# Side-chain replacements in a minibinder against amoebiasin-1

Amoebiasin-1 is a cysteine protease inhibitor from *Entamoeba histolytica*. The site considered here spans several of its β-strands, a short helical turn and the neighbouring loops.

Target sequence: MSLTEDNNNTTITIAKGENKEIILHGNPTTGYSWVVDSCEGLSNTVEYVADQHAPGICGCGGKYHIKITGTQTGEGKIVLVYRRPWAPNANDRTFTLKVNVQ

Starting minibinder, 92 residues: SSYPLYRYWIAVIFPGGLAVPFPLDLLKNPLSEEELLKVANFVRSKGYQAEAFEPEEPVDEEEYEVPNPTEEEKRIRREIREMVREIIRRKQ

Here is the predicted structure of the unmutated complex.
Amino acid sequence: MSLTEDNNNTTITIAKGENKEIILHGNPTTGYSWVVDSCEGLSNTVEYVADQHAPGICGCGGKYHIKITGTQTGEGKIVLVYRRPWAPNANDRTFTLKVNVQ
Amino acid sequence: SSYPLYRYWIAVIFPGGLAVPFPLDLLKNPLSEEELLKVANFVRSKGYQAEAFEPEEPVDEEEYEVPNPTEEEKRIRREIREMVREIIRRKQ
Repeated sequence: MSLTEDNNNTTITIAKGENKEIILHGNPTTGYSWVVDSCEGLSNTVEYVADQHAPGICGCGGKYHIKITGTQTGEGKIVLVYRRPWAPNANDRTFTLKVNVQ
Repeated sequence: SSYPLYRYWIAVIFPGGLAVPFPLDLLKNPLSEEELLKVANFVRSKGYQAEAFEPEEPVDEEEYEVPNPTEEEKRIRREIREMVREIIRRKQ
């Protein structure tokens, strides 16, 4: 029941209080991270989980787990941006999900 | 040039997934892989995720300057800087 990059710019429907998880690839060793740009009608948490690798220095990246919960009935939305917080760029990657909360 | 240039940086990953980079060494006095791992493990011992990295090109720390750092960011930066200075001193 996890959402991925393939769900970008789509709409889903969830019940009030229902949880969904969005999993996006990212590599913070480049200085980029997935950041919540806006979130309406939903609560969220964000956790980065590095991909497994041998111990040592490794810029292999991992996955951002964004958990959302429907908090207000009606039309909700979350927008995530993959950016360097100190150097935002208009061309930075985005992930947008519209969420109908019932 | 008059600008310091760093070869290796460490991304400190804070709760909530924010990655904030800190410079580790100057190009003319680079750290070894073992030394870089030691710094990363220090950061991890403080409860953060950490990854050392090398930018595609040498950069001045001003290019990666994070505006309005939190007190926590300032503290970990000072601790990293102190550890790196000690590592470099031992090489002399």

All structures and all changes in binding described here are computed rather than measured. Each variant is built on the current lead, the best design so far, and compared with it. Replacements are always in the binder.

## G to W at position 17, P to V at 21, A to Q at 52

G17 and P21 lie in the binder's second strand and A52 in its third. The starting design has no reliable placement on the target, so their contacts are unknown. In terms of predicted binding, these replacements are neither a gain nor a loss, and the placement stays unresolved.

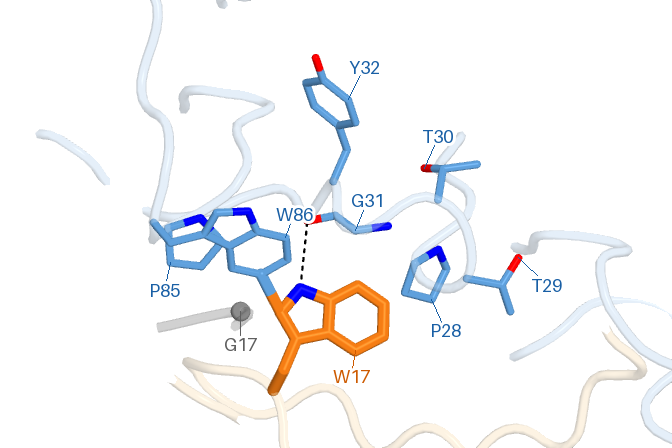
G to W at position 17 near target P28, G31 and W86, with the old binder overlaid on the new pose (old side chain gray, new orange, target blue). Each close-up shows one of several predicted models, with close polar atoms joined by dashes; only those that persist from model to model count as bonds in the text.

## A to Y at position 52, V to A at 66

Neither strand residue A52 nor loop residue V66 has an assignable partner. Modelled binding is unaffected by enlarging one and trimming the other. The binder still finds no definite position.

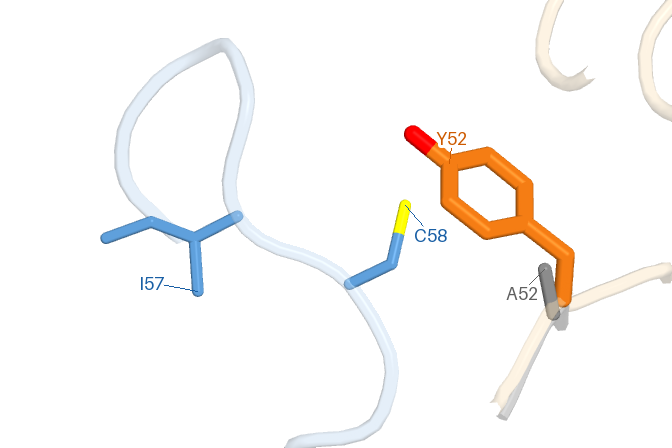
A to Y at position 52, with target I57 and C58.

## L to I at position 37, K to E at 38, E to R at 65

This variant reshapes L37 in the first helix and reverses the charges of adjacent K38 and loop residue E65, all without known contacts. The prediction is essentially no gain, no loss. Docking remains too uncertain to interpret.

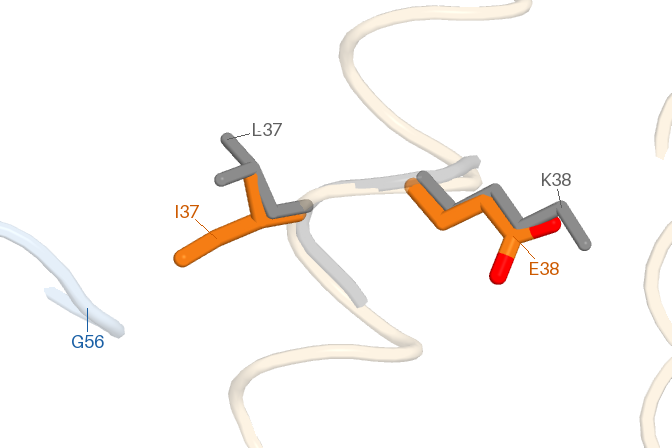
L to I at position 37 and K to E at 38 near target G56, with the old binder overlaid on the new pose.

## E to R at position 65, V to L at 66

These replacements alter two neighbouring loop residues whose partners are undefined. Predicted binding moves neither upward nor downward. No credible complex emerges, and the starting design remains the current lead.

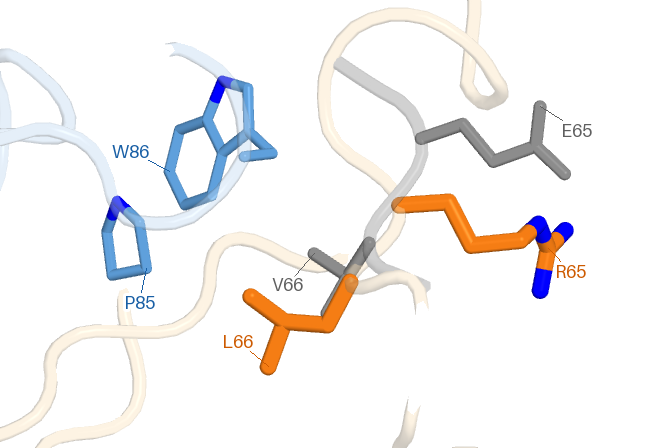
E to R at position 65 and V to L at 66, with target P85 and W86.

## P to L at position 21, L to I at 37

Strand residue P21 and helix residue L37 likewise have no established contacts. The variant is predicted to be a far better binder and becomes the current lead.

A defined complex appears, with L21 resting against target G31 and W86 and I37 grazing target G56. Leucine restores the backbone NH that proline lacks and reaches farther than the valine tried earlier, so it may both regularize the strand and fill the space beside W86. I37 did not help in its earlier combination, but neither replacement is tested alone.

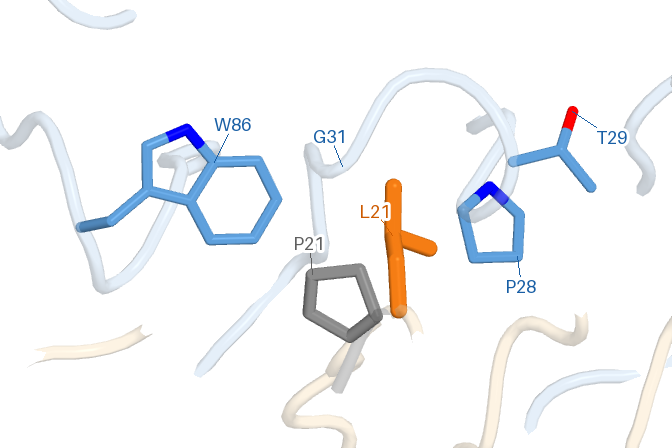
P to L at position 21, with target P28, T29, G31 and W86.

## K to E at position 38, E to P at 56, E to R at 65

Binder K38 and loop residue E56 make no lasting contact, while E65 brushes target W86. Together the replacements boost predicted binding, and all are carried forward.

E38 and P56 remain off the interface, and R65 still only brushes W86. Elsewhere, binder E33 gains a hydrogen bond to the target's I57 backbone, while the binder's G17 backbone loses one to target S33. These contacts do not clearly explain the gain.

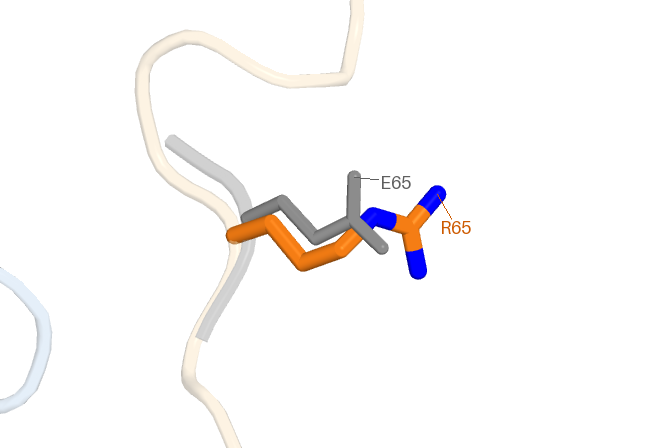
E to R at position 65, with no target residue near enough to draw.

## E to F at position 51

E51, in the third strand, lightly touches target T29, A50 and H53. In terms of predicted binding, phenylalanine is a step backward from the current lead.

The ring lies against target Y48 and A50, and binder A52 gains a backbone hydrogen bond with target C58. However, binder L18 leaves target V35, and binder A19 and E33 lose their hydrogen bonds to target S33 and I57. Accommodating the ring may shift the binder at the expense of distant contacts.

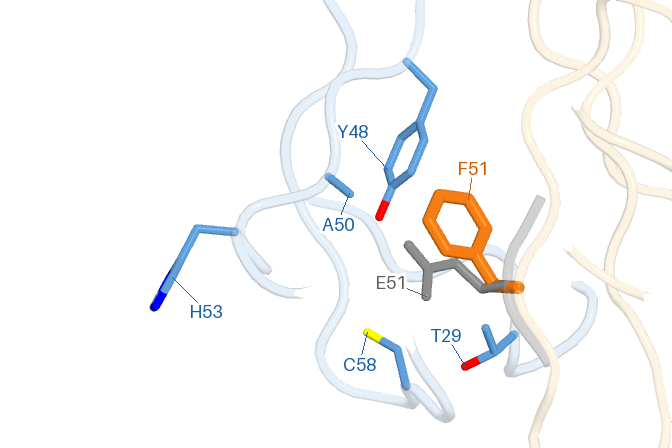
E to F at position 51, with target Y48, A50 and H53.

## L to I at position 18

L18, in the second strand, sits against target V35 and P85. With isoleucine, computed binding is about the same, and the current lead stands.

I18 keeps both partners, suggesting that this hydrophobic patch accepts either shape. New hydrogen bonds from binder G17 to target S33 and binder E51 to target Y48 bring no evident benefit.

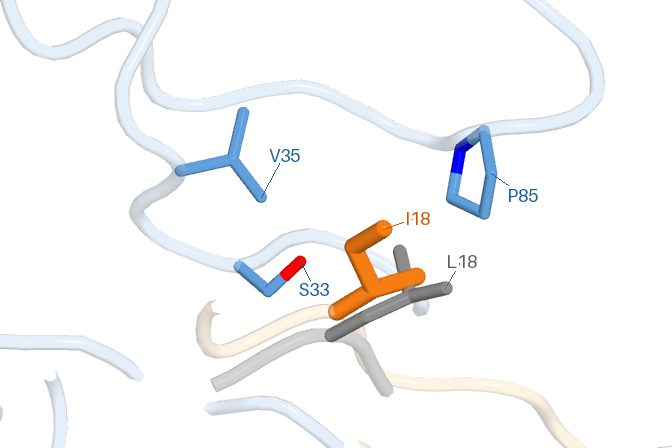
L to I at position 18, with target S33, V35 and P85.

## L to P at position 26, K to E at 28, E to F at 51

Loop residues L26 and K28 have no stable partners, while E51 skims target T29, A50 and H53. The variant is predicted to bind worse and is dropped.

The loop positions stay out of contact. F51 again meets target Y48 and A50, and the backbone bond to target C58 returns. Binder L18 and Q49 lose their packing on target V35 and Y48, and binder E33 loses its hydrogen bond. The resemblance to F51 alone suggests a shared cause.

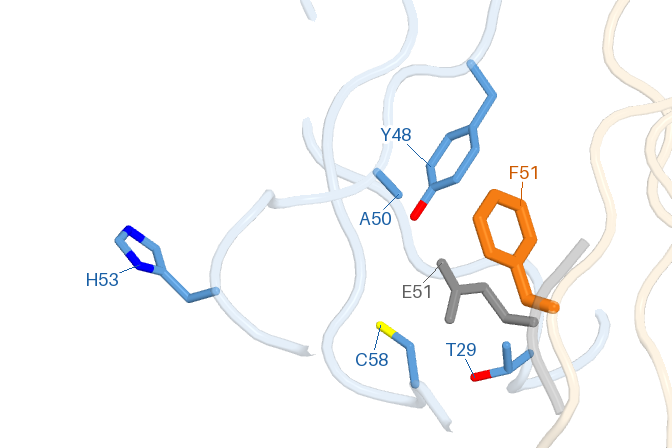
E to F at position 51, with target T29, Y48, A50, H53 and C58.

## E to A at position 33

E33, in the first helix, hydrogen-bonds to the backbone of target I57. With alanine, the direction of predicted binding is downward. A33 only grazes I57, probably because a methyl group has little reach and cannot accept a hydrogen bond.

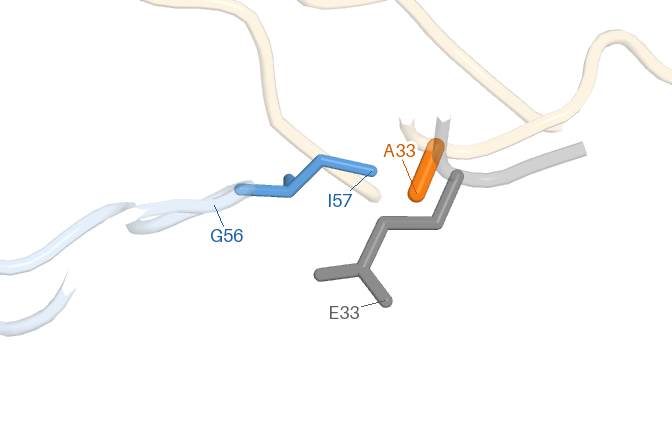
E to A at position 33, with target G56 and I57.

## E to R at position 33, E to Y at 51, R to E at 65

Binder E33 bonds to target I57, E51 lightly meets target T29, A50 and H53, and R65 brushes target W86. The variant is modelled as a worse binder than the current lead.

R33 leans on I57, Y51 lies against target Y48 and A50, and E65 still brushes W86. Binder I37, R44 and A52 gain contacts along the target's P55–I57 stretch, but binder L18, A19 and L36 lose interactions. The losses echo those with F51 and may again reflect the ring, although no replacement is isolated.

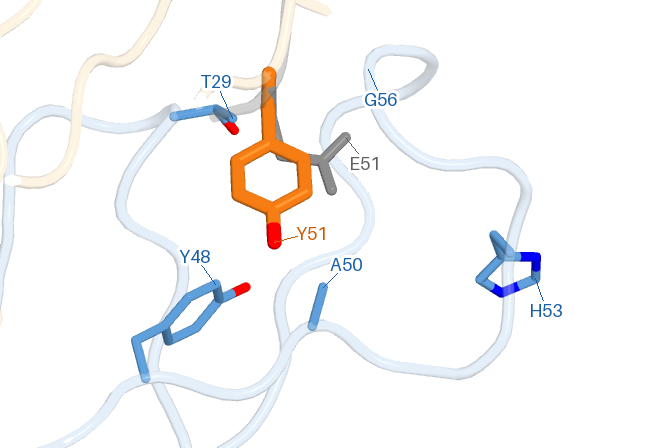
E to Y at position 51, with target Y48, A50, H53 and G56.

## Y to I at position 8

Loop residue Y8 makes only glancing contact with target I57. Isoleucine raises predicted binding, and this variant becomes the current lead.

I8 nestles against I57, suggesting that a compact aliphatic group fits here better than a phenol ring. Binder E51 now packs against target A50 and hydrogen-bonds to target H53, and binder A52 pairs with the target's C58 backbone. Binder E33 loses its hydrogen bond, so that bond appears dispensable in this arrangement.

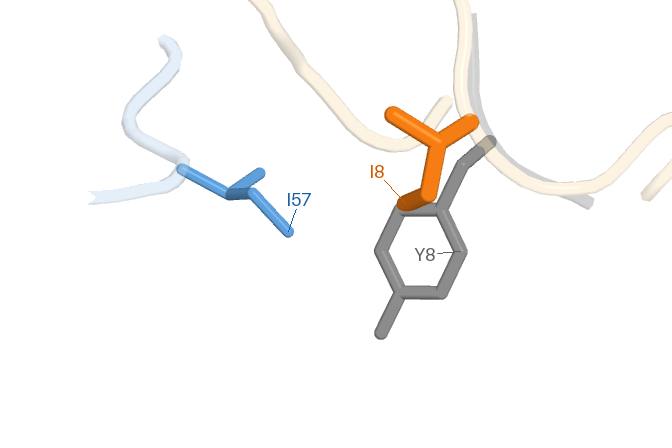
Y to I at position 8, with target I57.

## V to L at position 66, I to L at 76, M to Y at 83

V66 rests on target P85, while I76 and M83, in the second helix, have no persistent target contact. In predicted binding, the combination is a large step backward. The binder no longer docks reliably, leaving no contacts from which to assign a cause.

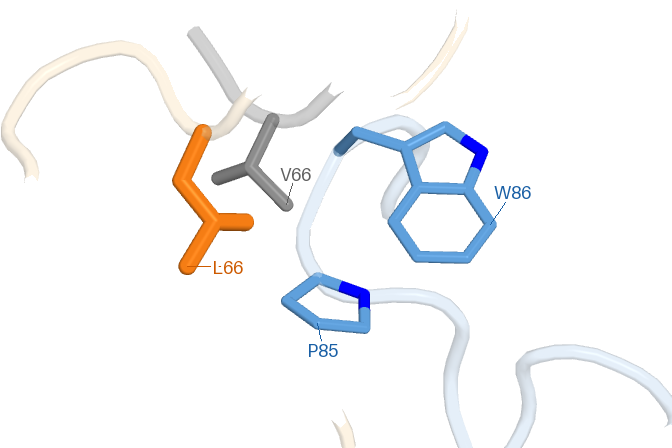
V to L at position 66, with target P85 and W86.

## I to L at position 76

Here I76, which lies off the interface, is replaced alone. Computed binding suffers greatly.

L76 has no regular target partner either, so contacts offer no explanation. The altered branching may disturb the binder's own packing. This replacement could account for much of the preceding loss.

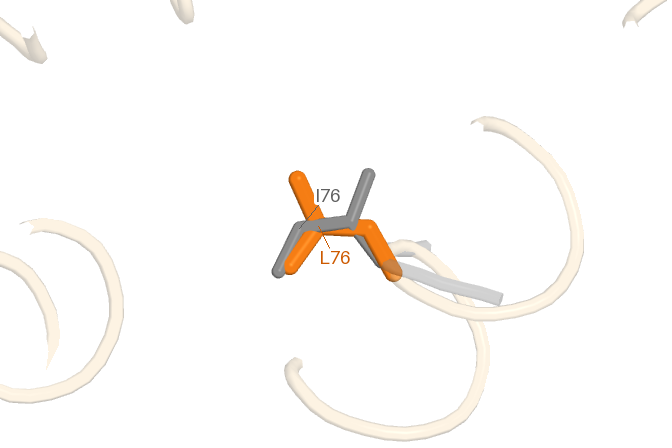
I to L at position 76, with no target residue near enough to draw.

## Y to S at position 3, W to A at 9, V to L at 66

Loop residue Y3 and first-strand residue W9 do not consistently touch the target, whereas V66 meets target P85. The variant is expected to bind far worse and is discarded.

S3 and A9 remain without partners, and L66 reaches target P85 and W86. Binder L21 and E33 gain contacts, but binder I8, A11 and L18 lose their packing on target I57, P28 and V35. Removing the aromatics may loosen the fold, although L66 cannot be excluded.

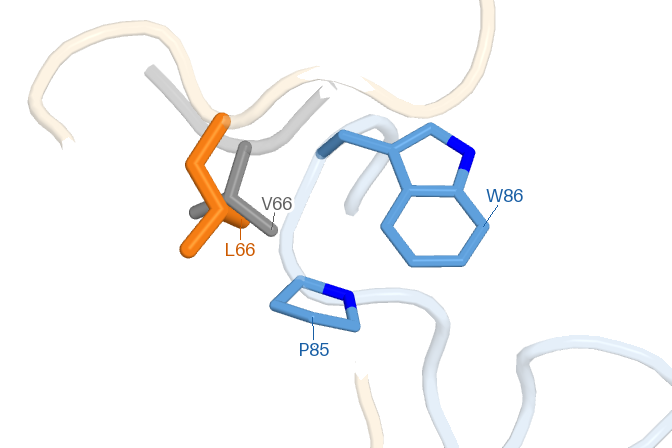
V to L at position 66, beside target P85 and W86.

## The resulting design

The best design is the variant that introduces Y to I at position 8. It also carries P to L at 21, L to I at 37, K to E at 38, E to P at 56 and E to R at 65. It is predicted to bind far better than the start, with moderate confidence in the interface.

Final sequence: SSYPLYRIWIAVIFPGGLAVLFPLDLLKNPLSEEELIEVANFVRSKGYQAEAFEPPEPVDEEEYRVPNPTEEEKRIRREIREMVREIIRRKQ

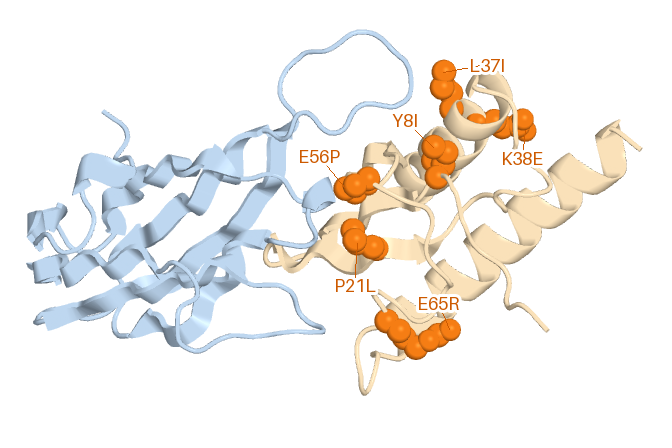
The final complex, with the target pale blue, the binder pale orange and side chains that differ from the start as orange spheres.

## What the target wants from a binder

The predictions favor hydrophobic coverage of several patches at once. Aliphatic residues at binder positions 18 (leucine or isoleucine) and 21 (leucine) cover target V35, G31, P85 and W86, supported by binder Y64, V66 and P67. Nonpolar binder residues A11, I13, A19 and F53 surround target P28 and T29, while aliphatic I8, L36 and I37 hold target G56 and I57.

Hydrogen bonds link the binder's A19 and A52 backbones to target S33 and C58, and its Q49 and E51 side chains to target Y48 and H53. Glutamate is the favored residue among those tried at binder positions 33 and 51.

The predictions disfavor aromatic rings at 51, which gain local packing while contacts elsewhere are lost, and alanine at 33. They also favor keeping I76 and, less certainly, Y3 and W9, although none of these binder residues steadily touches the target.